# A helical minibinder against a YokU family protein

Let's begin with the surface the binder covers. Our target, a YokU family protein from Bacillaceae, presents strands bearing aromatic side chains and a methionine, a loop carrying a tryptophan, and a scattering of acidic residues.

Here is the target: MNRSVNKDITCEWCGGKAFEGEGTVYWELPDGSRAIEITATPTVICKECEMAYQSDNVTKEIEDQLFLVDKKKIGSSISFKELMEVLDC

And here is our starting binder, with 84 residues: SAFIRRQIRLVRQIYQLVLSLYMNIMSSSKASKKLIRKFIKFYNKGMSMIDFLLKITSSRKNRRFLLRAKRKLLRMLAEVEAKN

Predicted complex (target, then binder):
Amino acid sequence: MNRSVNKDITCEWCGGKAFEGEGTVYWELPDGSRAIEITATPTVICKECEMAYQSDNVTKEIEDQLFLVDKKKIGSSISFKELMEVLDC
Amino acid sequence: SAFIRRQIRLVRQIYQLVLSLYMNIMSSSKASKKLIRKFIKFYNKGMSMIDFLLKITSSRKNRRFLLRAKRKLLRMLAEVEAKN
Repeated sequence: MNRSVNKDITCEWCGGKAFEGEGTVYWELPDGSRAIEITATPTVICKECEMAYQSDNVTKEIEDQLFLVDKKKIGSSISFKELMEVLDC
Repeated sequence: SAFIRRQIRLVRQIYQLVLSLYMNIMSSSKASKKLIRKFIKFYNKGMSMIDFLLKITSSRKNRRFLLRAKRKLLRMLAEVEAKN
């Protein structure tokens, strides 16, 4: 996974100046049973409107991985990198 | 439509932000006023978008997603208000 931190980006919400950094996000499991904490997640952070969001690609990667893996093995907190490295059960 | 698909993506983005703000508020023994204002700001924006989309989409999948998101957002607000 080739990720860049602090790229200049246009915010999808306000059109203002944003950058790609890392954030901690809470993501609901596909079955809705609980949310897990995903640390160091690539996150678009807007300096103008305070919005923070994941790009479509990052969202797809998280959702695809959570669909495939054994959710019981993830626990309550995992880094983005570690999540992408979990093998399907 | 492309417009509705884009709006659904935006709802997902704002839902994740509101969820994260909610979790931060609830994990804190005393959440700052700034954090709570930010939660309310994006909660209101997200609810407005959901209510609008529910008026214009007939898709069963989109409506199920939007109604579930709405129920969860309402629960989050109730819990934040009870803690405050």

Every structure and outcome we discuss comes from computation, and no affinity is measured. Each candidate mutates the baseline, the best binder so far, and its mutations carry forward only if it improves on that baseline.

## Helix 1 and its flanking contacts

We start with Gln13Leu/Asn24Phe/Lys41Arg. Binder Gln13 hydrogen-bonds to target Trp13 and rests against Tyr53, Asn24 grazes target Tyr26, and Lys41 hydrogen-bonds to the target backbone at Cys49. Built from the baseline, this candidate is predicted to be the weaker binder.

Phe24 now meets target Thr24 and Tyr26, and Arg41 forms a salt bridge with Glu50. But Leu13 cannot make the hydrogen bond, and binder Ile14 leaves target Met51. Those losses may outweigh the gains.

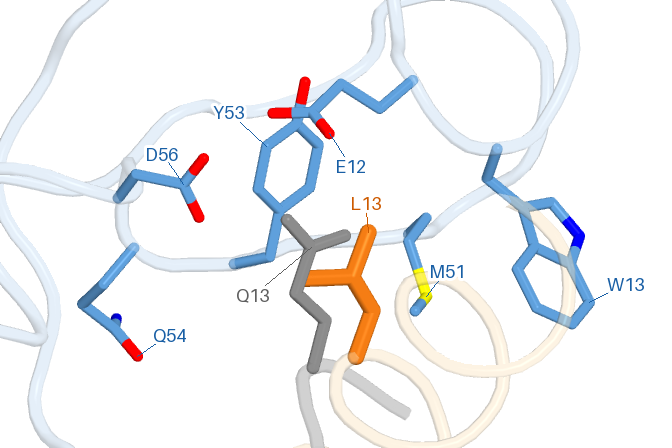
Gln13Leu, with the old side chain gray, the new one orange, and target Glu12, Trp13, Met51 and Tyr53 among the blue residues. These views use one predicted model apiece and draw its polar contacts as dashes; the text goes by what most predictions agree on, which may be fewer bonds.

Now take Leu19Asp, where the leucine lies against target Tyr26 and Glu28. The predicted grip is far looser than before, and no reliable bound arrangement emerges. We have probably traded useful nonpolar contact for repulsion from Glu28.

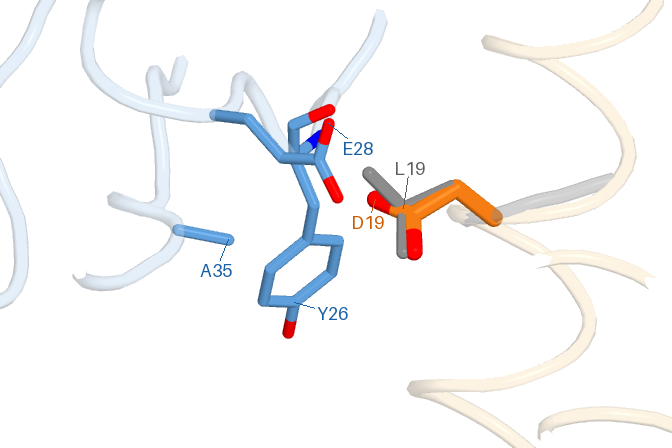
Leu19Asp, overlaid on the baseline pose, beside target Tyr26, Glu28 and Ala35.

What about Asn24Asp/Phe42Asp/Lys72Met? Asn24 skims target Tyr26, Phe42 covers target Glu50 and Met51, and Lys72 forms a salt bridge with target Glu28. Relative to the baseline, these mutations make the computed interaction far weaker. The binder's placement becomes uncertain, but adding acids and removing a lysine plausibly suits this acidic surface poorly.

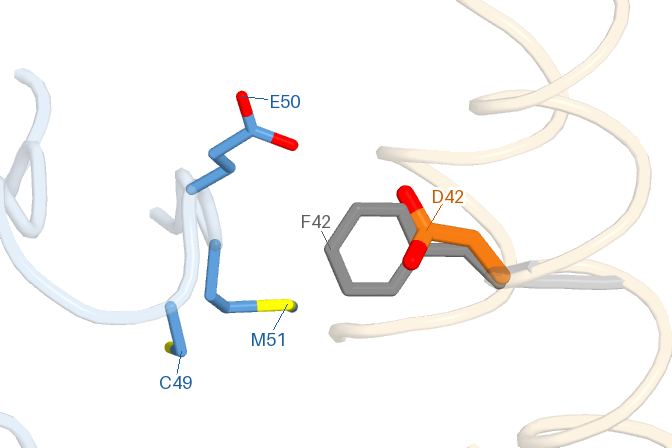
Phe42Asp, overlaid on the baseline pose, beside target Cys49, Glu50 and Met51.

## Around the target's Trp13 and Met51

Gln13Leu/Ile14Tyr/Leu19Phe replaces the glutamine bonded to target Trp13, the isoleucine touching Trp13 and Met51, and the leucine against Tyr26 and Glu28. This candidate is modelled as a much weaker binder. Without a trustworthy complex, contacts cannot tell us which mutation is responsible.

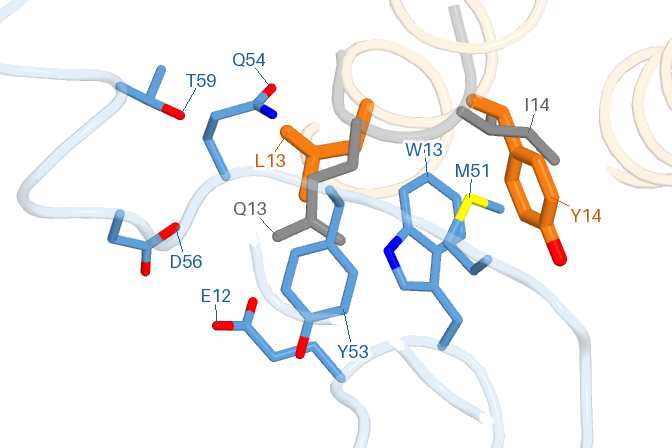
Gln13Leu and Ile14Tyr near target Trp13, Met51 and Tyr53.

Ile14Val/Ile40Lys/Arg60Ser shortens that same isoleucine and changes two positions with no lasting target contact. The expected grip is about as tight as before. Val14 loses target Met51 but keeps Trp13, which may be the more important partner.

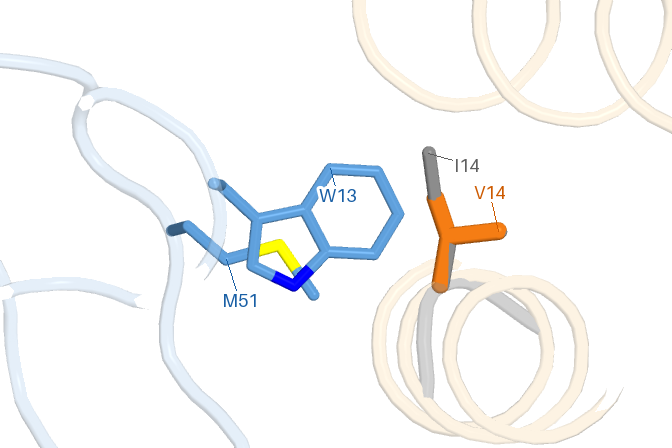
Ile14Val beside target Trp13 and Met51.

Next comes Ile14Tyr/Lys38Gln/Phe42Arg. Along with Ile14, we change Lys38, which brushes target Glu50, and Phe42, which covers Glu50 and Met51. Together they make the predicted interaction far weaker, with no dependable placement. Both candidates carrying Tyr14 fare badly, so its ring may crowd target Trp13, though neither tests it alone.

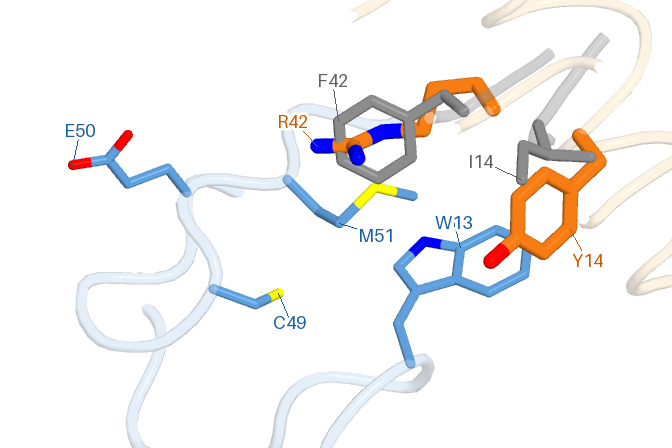
Phe42Arg and Ile14Tyr with target Trp13, Cys49, Glu50 and Met51.

Consider Arg6Asp/Leu10Ile/Gln13Asn. Binder Arg6 just reaches target Glu12, while Leu10 and Gln13 both engage target Trp13. The candidate is computed to be much the weaker binder, and its position is unresolved. Asp6 might repel Glu12, and the other mutations might spoil the fit around the tryptophan.

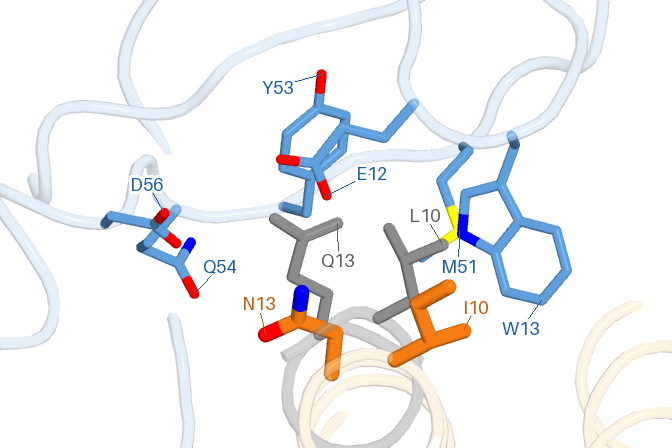
Gln13Asn and Leu10Ile near target Glu12, Trp13 and Tyr53.

## The rim and the nonpolar patch

On helix 3, Arg68Asn replaces an arginine that only grazes target Gly32. The predicted grip is essentially no tighter or looser. Asn68 finds no regular partner, suggesting that the original touch contributes little.

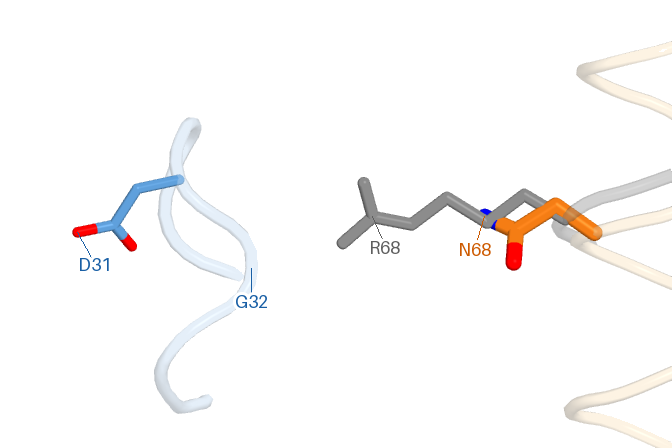
Arg68Asn with target Asp31 and Gly32.

Now we try Leu10Ile alone, changing a helix 1 leucine that leans on target Trp13. Relative to the baseline, it makes the modelled interaction far weaker.

Ile10 still touches Trp13, but look at the rest of the binder: Ile14 loses target Met51, Phe42 loses Glu50, and Met49 loses Trp13. Isoleucine branches closer to the backbone than leucine, and that shape may unsettle the whole patch. It could also explain the earlier result with Ile10.

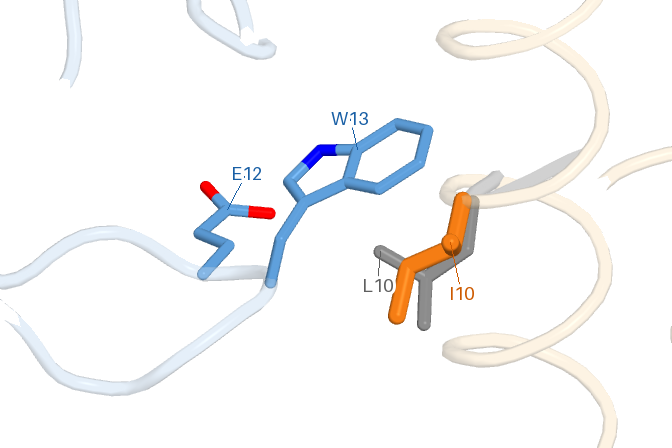
Leu10Ile beside target Glu12 and Trp13.

Leu17Met changes a leucine that sits against target Met51. This candidate is predicted to bind about as well as the baseline. The flexible methionine keeps Met51 and reaches target Ala52, while binder Arg6 gains a salt bridge to Glu12. Extra contacts, we see, need not bring an advantage.

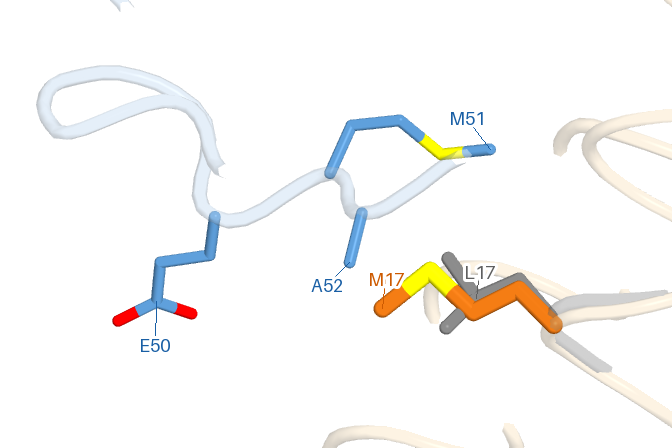
Leu17Met beside target Glu50, Met51 and Ala52.

Arg9Lys/Leu17Val/Phe42Arg changes the arginine paired with target Asp56, plus two side chains touching target Met51. The computed grip stays much as before.

Lys9 bridges to target Asp56 and Glu12, while Val17 scarcely reaches Met51. Arg42 still lies against Met51 and hydrogen-bonds to the backbone of target Cys49. Polar gains may offset the thinner packing. Arg42's tolerance here also adds to our suspicion of Tyr14.

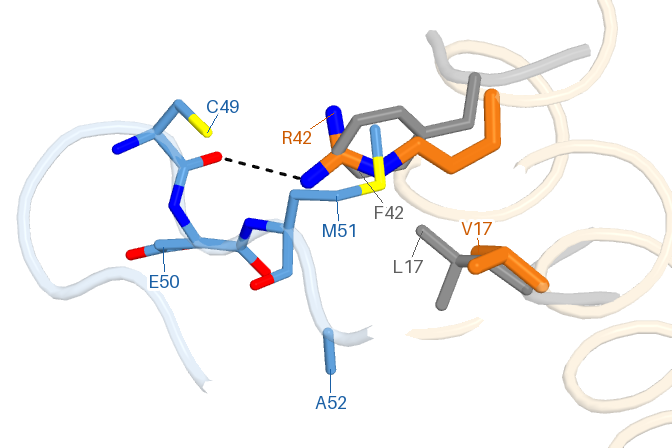
Phe42Arg and Leu17Val with target Cys49, Glu50, Met51 and Ala52.

Arg68Lys returns to the glancing contact with target Gly32, this time preserving the charge. It makes the predicted interaction neither appreciably stronger nor weaker. Like asparagine, lysine makes no persistent contact, so this position seems peripheral.

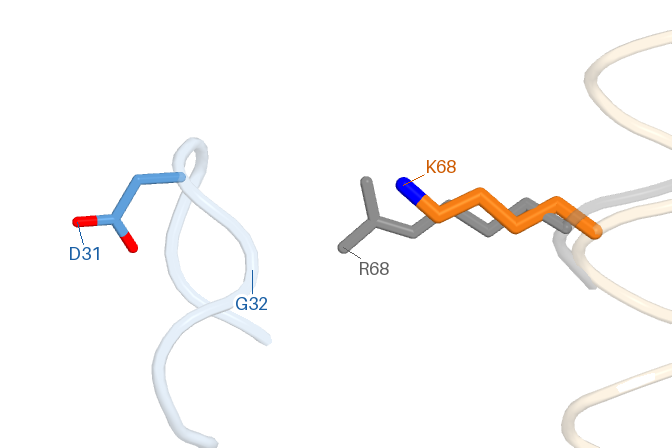
Arg68Lys with target Asp31 and Gly32.

## The target's Tyr26 strand and the acidic side chains

Ser20Pro replaces a helix 1 serine that hydrogen-bonds to the backbone of target Tyr26. This candidate is expected to be a far weaker binder, and no convincing complex forms. Proline lacks the hydroxyl and tends to disrupt helices, and either could matter.

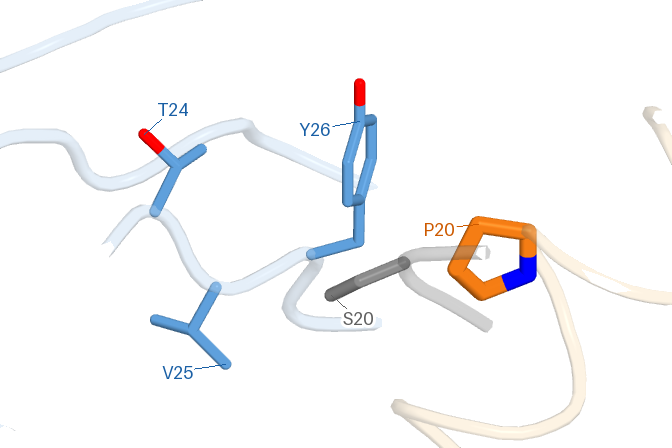
Ser20Pro beside target Thr24, Val25 and Tyr26.

Arg9Asn/Phe42Lys/Lys72Thr alters the residues forming salt bridges with target Asp56 and Glu28, along with the ring over Glu50 and Met51. The modelled grip is far looser than before.

Asn9 manages a hydrogen bond to Asp56, but Lys42 and Thr72 hardly reach the target, and binder Leu19 loses Glu28. Giving up charge pairing and packing together is the likely cost, though we cannot apportion it.

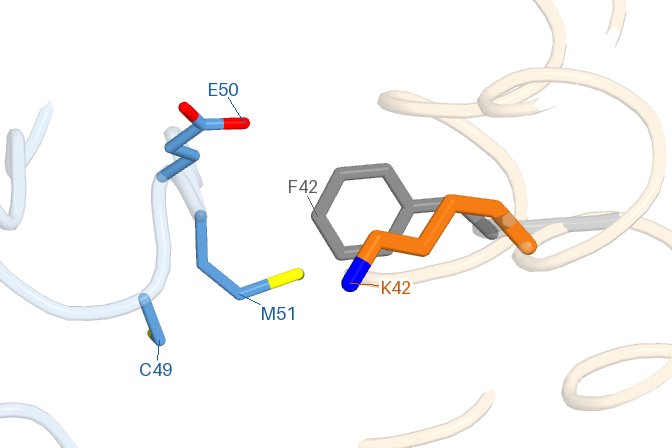
Phe42Lys beside target Cys49, Glu50 and Met51.

Ser20Thr revisits the serine bonded to the target's Tyr26 backbone. Relative to the baseline, it makes the predicted interaction stronger. Threonine preserves that hydrogen bond and also nestles against target Val25 and Tyr26. Its extra methyl group probably supplies packing while the hydroxyl keeps its job. This candidate becomes our baseline.

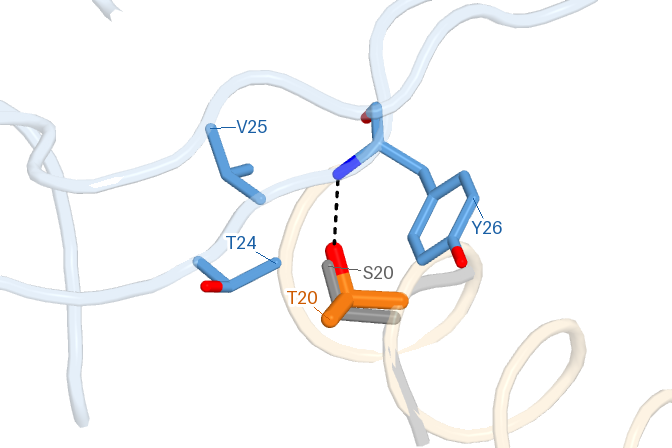
Ser20Thr beside target Thr24, Val25 and Tyr26.

With Thr20 in place, we try Leu17Tyr/Leu19Phe/Ser27Asn. Leu17 touches target Met51, Leu19 meets target Tyr26 and Glu28, and Ser27 has no consistent partner. This candidate is predicted to be the stronger binder.

Tyr17 covers target Met51 and Ala52 and hydrogen-bonds to the Glu50 backbone. Phe19 spreads across target Tyr26, Trp27, Glu28 and Ala35, and Asn27 hydrogen-bonds to Tyr26. Elsewhere on the binder, Lys38 settles against Glu50, while Arg6 loses a bond to the Glu12 backbone and Thr20 loses its packing against Tyr26.

The larger rings plausibly fill out the interface, but no single mutation can take the credit. All three enter the baseline.

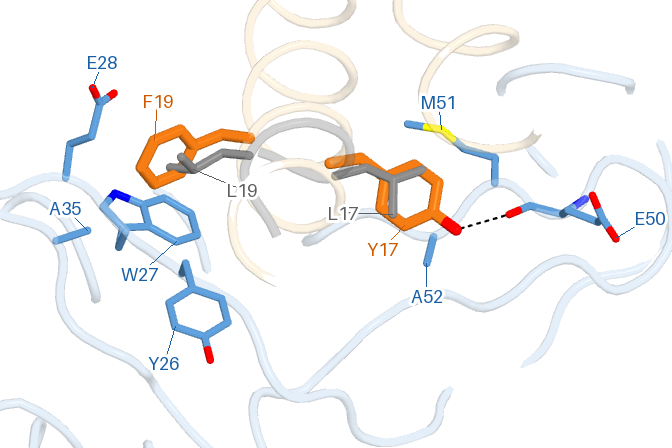
Leu19Phe and Leu17Tyr with target Tyr26, Trp27, Glu28, Ala35, Glu50, Met51 and Ala52.

Asn24Leu changes an asparagine that only skims target Tyr26. The computed grip is about the same as before. Leucine does settle against the tyrosine, apparently to little effect, so we keep Asn24.

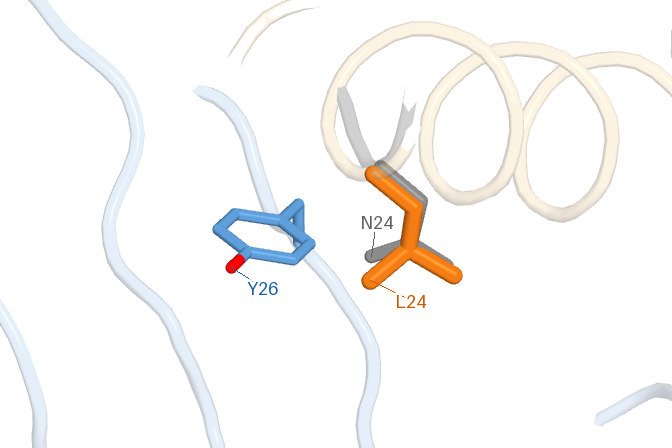
Asn24Leu beside target Tyr26.

Asn24Lys puts a long, charged side chain at that same light contact. It leaves the predicted interaction roughly unchanged. Lysine lies along target Tyr26 and hydrogen-bonds to the backbone of target Thr24. The contacts don't explain why this brings no gain, and the baseline stands.

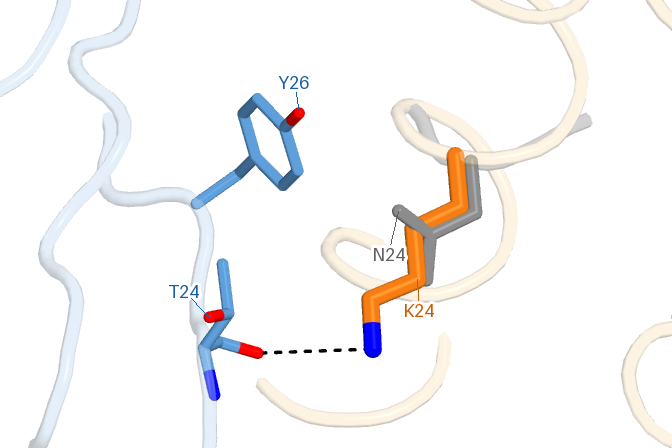
Asn24Lys beside target Thr24 and Tyr26.

## The interface as a whole

Our best design carries Leu17Tyr/Leu19Phe/Ser20Thr/Ser27Asn, all on helix 1. It is predicted to bind far better than the start, with a confidently modelled interface.

Here is its sequence: SAFIRRQIRLVRQIYQYVFTLYMNIMNSSKASKKLIRKFIKFYNKGMSMIDFLLKITSSRKNRRFLLRAKRKLLRMLAEVEAKN

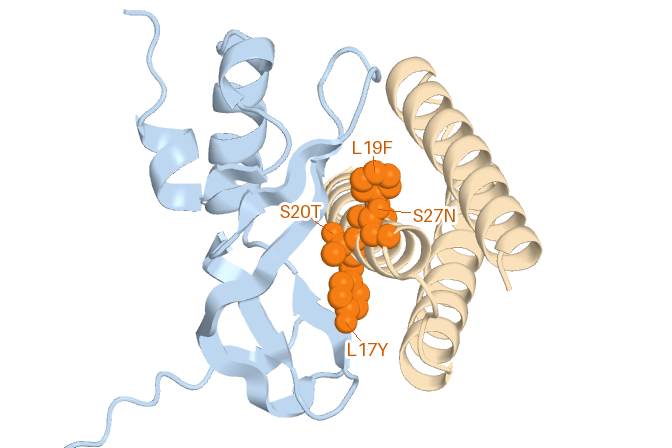
The final complex, with the target pale blue, the binder pale orange, and side chains that differ from the start as orange spheres.

So what does this target want? Around its Trp13 and Met51, the predictions favor a binder with leucine at 10, a hydrogen-bonding glutamine at 13, and isoleucine or valine at 14. Position 42 seems to need a side chain that holds Met51, as phenylalanine does and arginine can.

Along the target's strands, they favor threonine at binder position 20, offering both a hydroxyl and a methyl group, and the combination of aromatic Tyr17 and Phe19 with polar Asn27. Positive charges at 9 and 72 appear worth keeping opposite target Asp56 and Glu28, whereas single mutations at 24 and 68 change little.

They argue against isoleucine at 10, aspartate at 19 and proline at 20. Less certainly, since these appear only in combinations, they also discourage tyrosine at 14 and new acids facing the target's glutamates.